Mutating a minibinder against a DUF1579 domain-containing protein

The target is a DUF1579 domain-containing protein from Alphaproteobacteria.

Target sequence: MTMRTKLSLAISLASALTISDAAMGDDANAAAEDARYDFMLGVWELEAATMQPDQSLMPGTGVMTVYPVHEGQSLQADMQVEFEDGTGFIGTTMRTYDYANGNWAVSWIPAGAQAAAGAVANWQDDRMVEIWPAGEDRMGAFENTLTVSEITEDRFVVSADRHYVNGPTIEGVWRYVATRRSDDEMAH

Starting binder: MKTVIERFREFLKEYKPYLKFDDEDRKTFNKLQSELFSSTDPEEQLAIFKEIASFIFPGGPFPSD

Predicted structure:
């Protein structure tokens, strides 16, 4: 049995607090960061929009269900969205805190995909910021930044911006407002 | 309410400085632009505008994957 195990099980309150202030500060800070996405747990009604190539917005609605997996080590978010033109998507996002690097690993797997896209996420002030990998088109290389903000118990907002390396930022290429569904409705 | 041509001109004004066209891209773009300005049908104009925009953004600016 290690010293840390004994401290977590049977340690006197005063000794643990004094000796562990720096270590509990580090552990408490990591535990706080590992809890940053906990607000997302549950079932969410989505009011969404995607930007069309002509910069018009295509509205959509959807549902996102978020639950712990891997014995609480990761959060799985299953999302389904349907747009007004009858198109849509289904996919899964996996989120895991990376204790070694002090950030979040995020993976997106759309339905039927053979591989995942990955991002790195960090909490900044009052929001989560996810940096999604670079792509390229006829405007050059870009990366997408997805921000989760306006977070409350029952609501949050997502907006993704596209940043061209030597070009403009196109704001809100993907966006949604999530509103929490009641627990009674989720029983089904 | 803006016409399709007015919207296209605003679209170009915003993105033209950044376009990364090779010779084949410019040829394709010039052809589509000629077709757009030759059309008098607003629905056809919108379809051509969307085709030009999709040519510039082939995966779209939309990251929904």
């Amino acid at each position: 049995m290690t010293m840390r195990t004994k401290l977590s099980l049977a340690i006197s309150l005063a000794s643990a607090l004094t000796i562990s202030d720096a270590a509990m500060g580090d552990d408490a800070n990591a535990a706080a960061e590992d809890a940053r996405y906990d607000f997302m747990l549950g079932v969410w009604e989505l009011e969404a929009a995607t930007m069309q190539p002509d910069q018009s917005l295509m509205p959509g609605t959807g549902v996102m269900t978020v639950y712990p997996v891997h014995e609480g080590q990761s959060l799985q978010a299953d999302m389904q969205v349907e747009f007004e033109d009858g198109t849509g998507f289904i996919g899964t996002t996996m989120r895991t805190y990376d204790y070694a690097n002090g950030n979040w690993a995020v993976s997106w797997i759309p339905a039927g995909a053979q591989a995942a896209a990955g991002a790195v996420a960090n909490w900044q002030d009052d929001r989560m910021v996810e940096i999604w990998p670079a792509g390229e088109d006829r405007m050059g290389a870009f990366e997408n930044t997805l921000t989760v903000s306006e977070i409350t118990e029952d609501r949050f907002v997502v907006s993704a911006d596209r940043h061209y390396v030597n070009g403009p930022t196109i704001e809100g290429v993907w966006r949604y407002v999530a509103t929490r569904r009641s627990d009674d409705e989720m029983a089904h | 309410m803006k016409t399709v041509i007015e919207r296209f001109r605003e679209f170009l004004k915003e993105y033209k400085p950044y376009l990364k066209f090779d010779d084949e891209d410019r040829k394709t773009f010039n052809k589509l632009q000629s077709e757009l300005f030759s059309s008098t049908d607003p629905e056809e104009q919108l379809a051509i505008f969307k085709e030009i925009a999709s040519f510039i953004f082939p995966g779209g600016p939309f990251p929904s994957d």

Every structure and binding effect here is a computational prediction, not an experimental measurement.

1. What happens when the binder gets phenylalanine in place of both Tyr15 and Leu19, asparagine in place of Phe21 and proline in place of Phe49? Prediction: binding is greatly reduced, and the start remains the running best. The variant has no reliable bound structure. The original residues touch the target's Gln55, Met139, Arg138 and Asp54, among others. Proline may disrupt the binder's third helix, but no mutation is isolated.

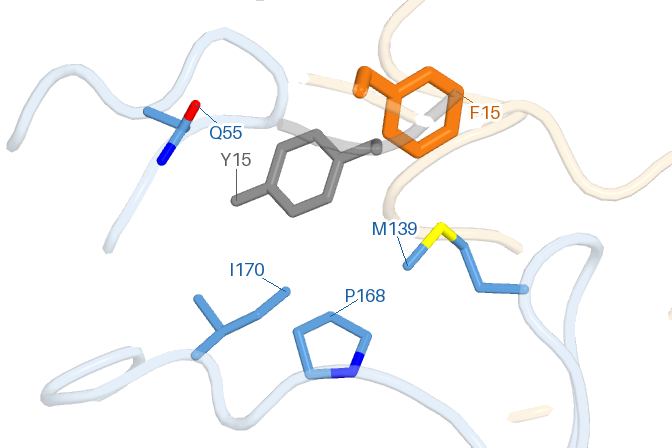
Phenylalanine in place of Tyr15, overlaid on the earlier pose, with the old side chain gray, the new one orange and target Gln55, Met139, Pro168 and Ile170 blue. These views use one predicted model apiece and draw its polar contacts as dashes; the text goes by what most predictions agree on, which may be fewer bonds.

2. How does the binder fare with methionine in place of Arg7, glutamate in place of Pro58, leucine in place of Pro61 and glycine in place of Pro63? Prediction: it underperforms badly in silico and is dropped. Its placement is uncertain. Methionine cannot keep Arg7's salt bridge to target Asp54, and removing three prolines may loosen the binder's tail.

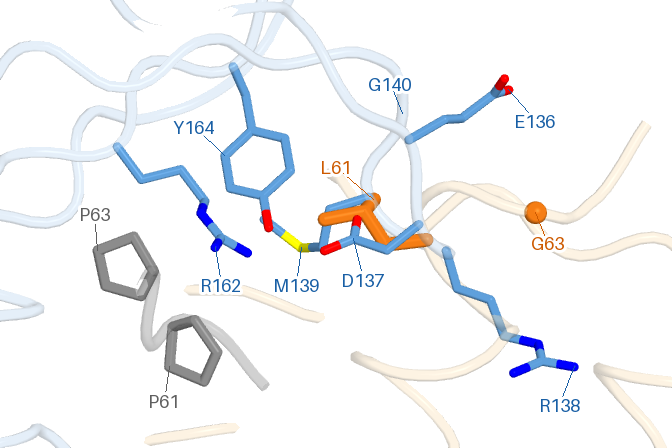
Leucine in place of Pro61 and glycine in place of Pro63, overlaid on the earlier pose, with target Asp137, Arg138 and Arg162.

3. What about aspartate in place of Tyr18, tryptophan in place of Phe57, histidine in place of Phe62 and isoleucine in place of Pro63? Prediction: binding is sharply reduced, so the start stays. No dependable complex emerges. The binder's Tyr18 and Phe57 normally flank target Met139, while Phe62 and Pro63 meet target Trp174. Adding charge and reshaping rings could upset these largely nonpolar contacts.

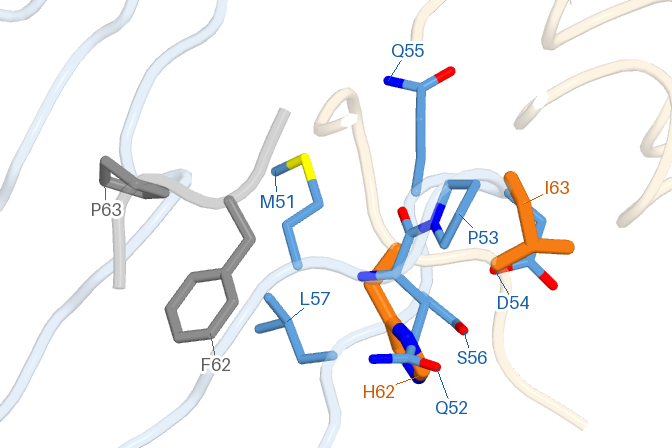
Histidine in place of Phe62 and isoleucine in place of Pro63, overlaid on the earlier pose, with target Met51 through Leu57.

4. What comes of phenylalanine in place of Tyr18, tryptophan in place of Ala53, alanine in place of Ile56 and glutamate in place of Pro63? Prediction: the variant falls far behind the running best in silico and is discarded. Its binding mode is unresolved. Tryptophan may be too bulky where the binder's Ala53 meets target Pro53 and Asp54, and alanine offers target Met139 less surface than Ile56 does.

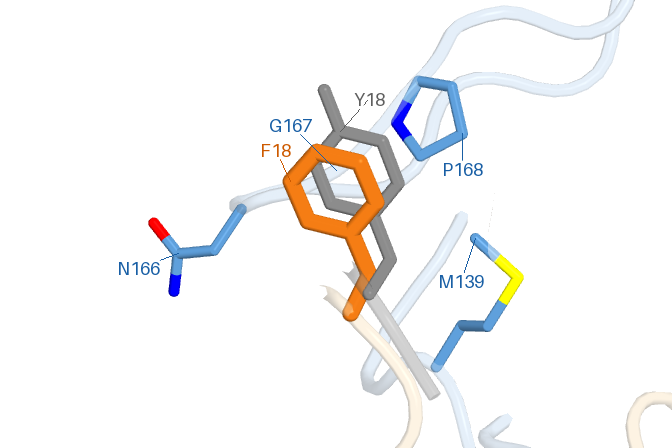
Phenylalanine in place of Tyr18, with target Met139, Asn166, Gly167 and Pro168.

5. What does aspartate in place of Gly60 do? Prediction: binding is essentially unchanged, and the glycine stays. This tail position trades a backbone hydrogen bond to target Arg162 for a salt bridge with it. The binder's Phe57 also reaches target Pro53, while Pro61 loses target Val173. The gains and losses may simply cancel.

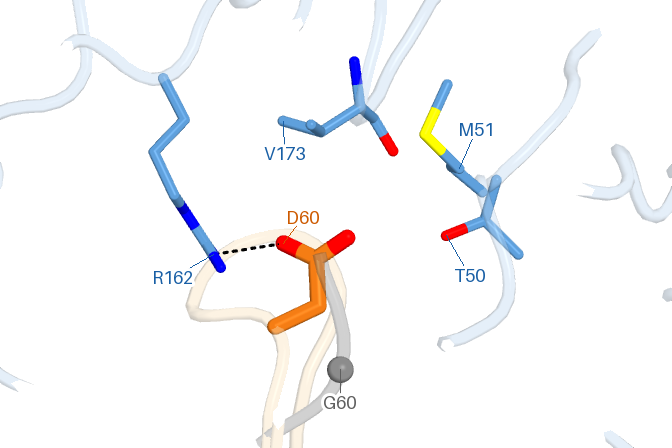
Aspartate in place of Gly60, with the old binder overlaid on the new pose, near target Thr50, Met51, Arg162 and Val173.

6. And glutamate in place of Pro58, by itself? Prediction: binding is greatly improved, making this the running best. The proline, just past the binder's third helix, only rests against target Asp137. Glutamate keeps that contact, forms a salt bridge with target Arg138 and makes backbone hydrogen bonds to target Asp137 and Arg162. Both its charge and its backbone NH, which proline lacks, probably help. Step 2 had this same mutation, so company matters.

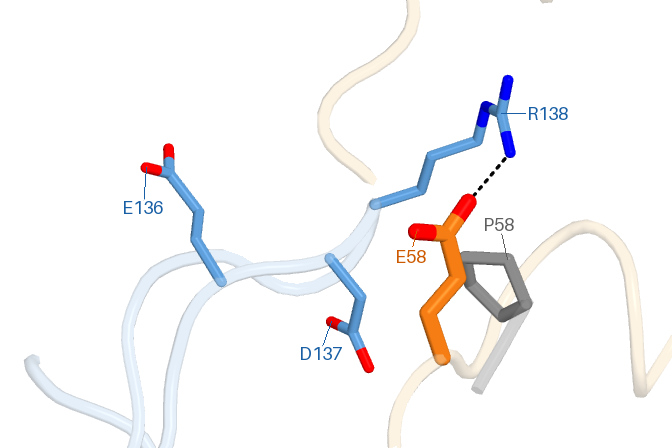
Glutamate in place of Pro58, beside target Glu136, Asp137 and Arg138.

7. With Glu58 carried forward, what follows from phenylalanine in place of Tyr15, leucine in place of Pro61 and asparagine in place of Ser64? Prediction: the variant outperforms the running best in silico, and all three are kept. Phe15 gives up the hydrogen bond to target Gln55 but retains the ring's contacts. Where Pro61 touches target Thr50 and Val173, leucine spans Met51, Pro53, Arg162 and Val173, with a backbone hydrogen bond to Arg162. Asn64 leans on target Trp108, replacing serine's backbone bond. Glu58 loses its backbone bonds from step 6 but settles against target Arg138. Leucine's wider reach is a plausible, unisolated cause.

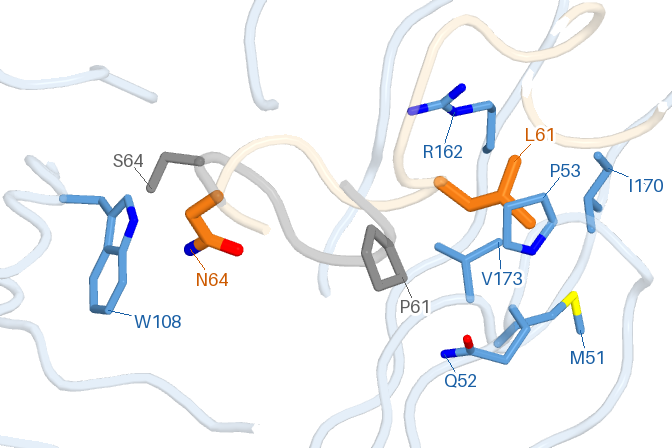
Leucine in place of Pro61 and asparagine in place of Ser64, with target Met51, Pro53, Trp108, Arg162 and Val173.

8. How about methionine in place of Phe15, leucine in place of Lys20, isoleucine in place of Phe55 and valine in place of Ile56? Prediction: binding is reduced, and none is kept. Met15 loses target Gln55 and Pro168. Leu20 and Val56 preserve their backbone bonds to target Arg138, but Leu20 no longer lies against that residue, and Ile55 only grazes it, losing a backbone bond. These losses apparently outweigh new contacts from binder Arg7 and Tyr18 to target Asp54 and Asn166.

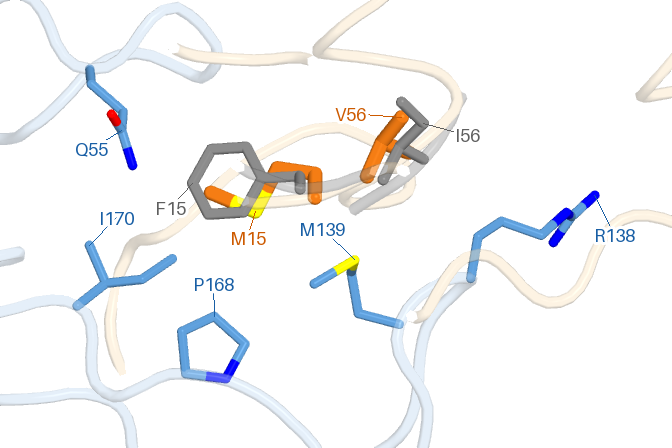
Methionine in place of Phe15 and valine in place of Ile56, with target Gln55, Arg138, Met139, Pro168 and Ile170.

9. What is the effect of serine in place of Arg7, arginine in place of Glu14, phenylalanine in place of Leu19 and valine in place of Phe55? Prediction: this set underperforms in silico and is set aside. Arg14 adds hydrogen bonds to target Gln55 and the Thr169 backbone, and Phe19 makes firmer contact with target Met139. However, Ser7 forfeits the salt bridge to target Asp54, and Val55 nearly loses target Arg138. As in step 8, removing the Phe55 ring may be costly.

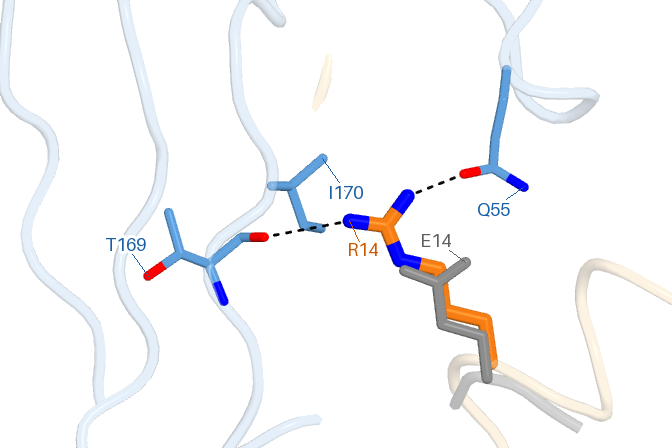
Arginine in place of Glu14, with target Gln55, Thr169 and Ile170.

10. Where do phenylalanine in place of Leu19, arginine in place of Lys50, valine in place of Ile56 and leucine in place of Asp65 lead? Prediction: binding is improved, and this becomes the running best. Phe19 sits against target Met139, which leucine only brushes. Arg50 adds a salt bridge to target Asp54 where lysine merely makes contact, and Val56 keeps isoleucine's interactions. Asp65 has no lasting partner, whereas Leu65 meets target Phe89 and makes a backbone hydrogen bond to target Trp108. Charge pairing and extra nonpolar contact may both contribute.

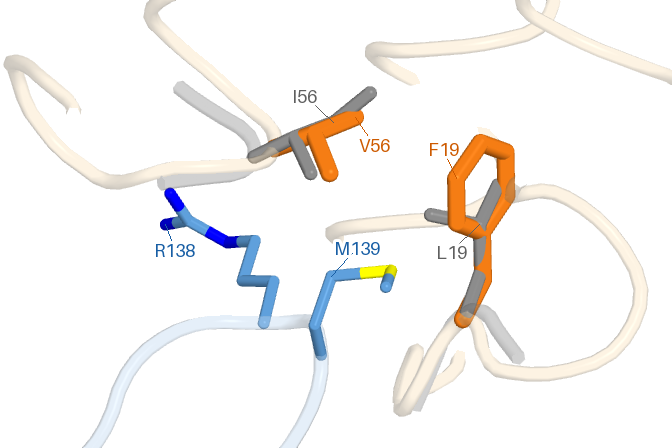
Valine in place of Ile56 and phenylalanine in place of Leu19, with target Arg138 and Met139.

11. What does isoleucine in place of Phe15 change? Prediction: binding is reduced, so phenylalanine stays. From the binder's first helix, the ring covers target Gln55, Met139, Pro168 and Ile170. Isoleucine reaches only Met139, and binder Leu61 also loses target Pro53. Since methionine covered less in step 8 too, this patch seems to need an aromatic ring's breadth.

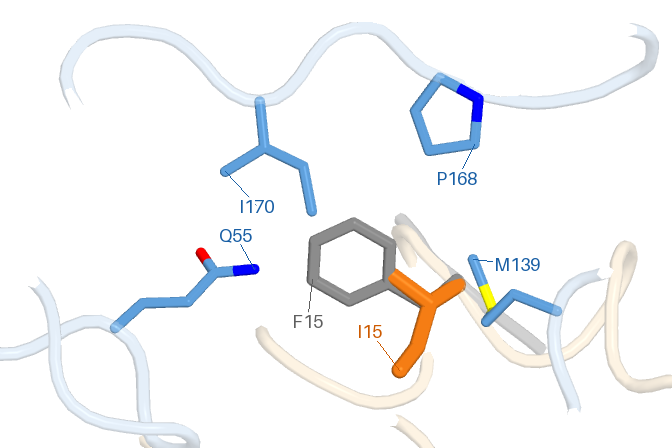
Isoleucine in place of Phe15, with target Gln55, Met139, Pro168 and Ile170.

12. What if the binder takes tyrosine in place of Phe21, methionine in place of Phe49 and glycine in place of Ala53? Prediction: binding is heavily reduced, and the running best holds. The variant cannot be placed with confidence. The original residues meet target Arg138, Asp54 and Pro53, respectively. Glycine might weaken the third helix, but the contacts do not explain so large a drop.

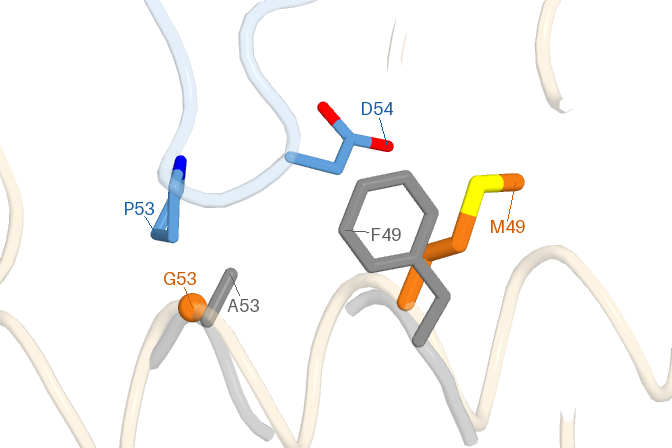
Glycine in place of Ala53 and methionine in place of Phe49, with target Pro53 and Asp54.

13. How do glutamine in place of Lys20, asparagine in place of Asp25, phenylalanine in place of Leu46 and glycine in place of Phe62 perform? Prediction: they underperform by a wide margin in silico and are dropped. No trustworthy arrangement is found. Asparagine lacks the charge for Asp25's salt bridge to target Arg138, and glycine removes the ring lying against target Phe89 and Trp174. Either loss could matter.

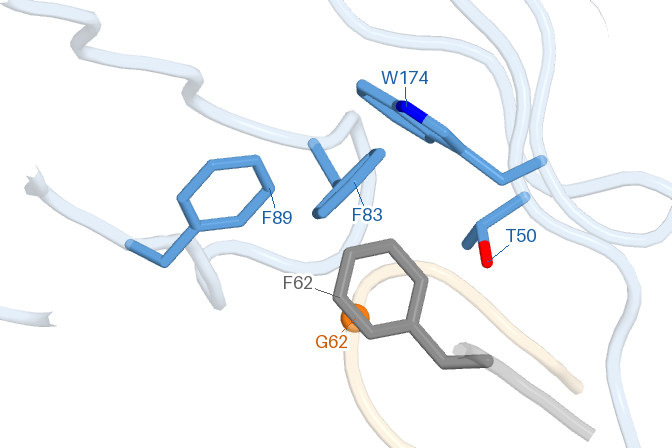
Glycine in place of Phe62, overlaid on the earlier pose, with target Thr50, Phe83, Phe89 and Trp174.

14. What results from methionine in place of Phe19, leucine in place of Phe57 and tyrosine in place of Pro63? Prediction: binding is reduced, leaving the running best as it is. Tyr63 adds target Thr50 and Phe89 to proline's contact with Trp174. But Met19 scarcely reaches target Met139, Leu57 loses target Ile170, and binder Lys20 and Glu58 lose contacts with target Arg138. Gains at the edges apparently cannot offset a looser center.

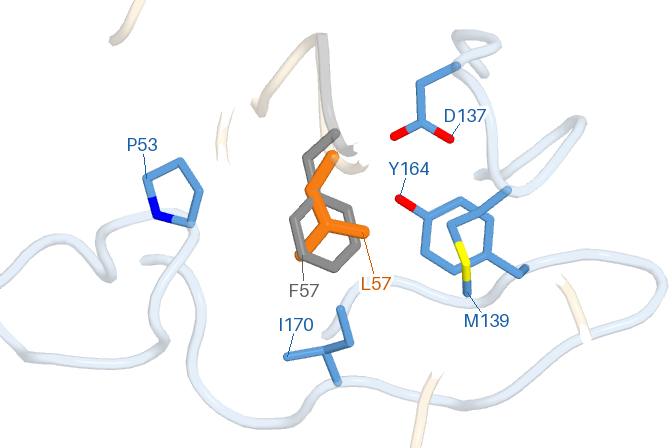
Leucine in place of Phe57, with target Pro53, Asp137, Met139, Tyr164 and Ile170.

15. What about isoleucine in place of Leu65? Prediction: binding is about the same, and leucine is retained. The binder's terminal residue keeps its backbone hydrogen bond to target Trp108 while exchanging target Phe89 for Trp132 and Leu146. One nonpolar resting place seems as good as the other.

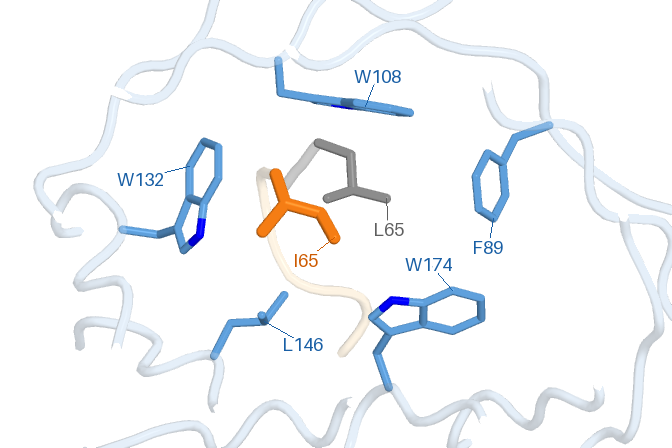
Isoleucine in place of Leu65, with target Phe89, Trp108, Trp132, Leu146 and Trp174.

The overall best is the step 10 design, which carries the mutations from steps 6, 7 and 10. It far outperforms the start in silico, with a confidently modelled interface.

Final binder: MKTVIERFREFLKEFKPYFKFDDEDRKTFNKLQSELFSSTDPEEQLAIFREIASFVFEGGLFPNL

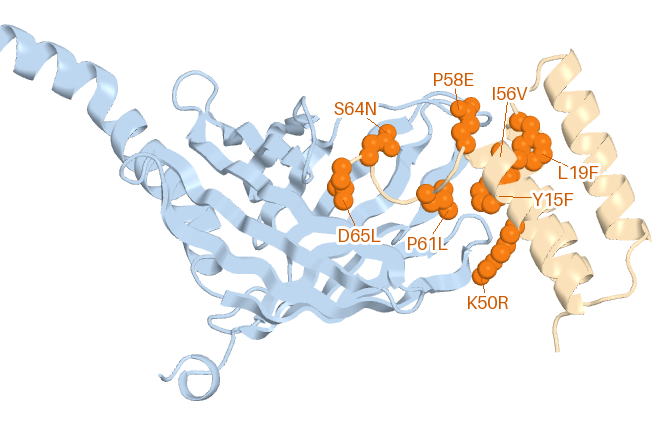
The final complex, with the target pale blue, the binder pale orange and side chains that differ from the start as orange spheres.

So what does this target want? The predictions favor a binder that surrounds the target's Arg138 and Met139 loop. Aromatic residues at binder positions 15, 18, 19 and 57 cover Met139 and the nearby surface, with position 15 the best tested. Target Arg138 takes backbone bonds from binder Lys20, Phe55 and Val56, a ring contact from Phe21 and a salt bridge from Asp25. Glutamate in place of Pro58 is the clearest single gain, although in the final model it offers close contact and a hydrogen bond to that arginine's backbone rather than a salt bridge.

Around this center, the favored design pairs arginines at binder positions 7 and 50 with target Asp54, and keeps Phe49 and a small Ala53 nearby. Its tail supplies nonpolar side chains at 61, 62, 63 and 65 for target Met51, Val173, Trp174 and Phe89. The predictions argue against replacing the ring at position 15 with an aliphatic side chain. More tentatively, since these mutations come in groups, they disfavor removing the rings at 55, 57 and 62, losing the charges at 7 and 25, or putting proline or glycine in the third helix.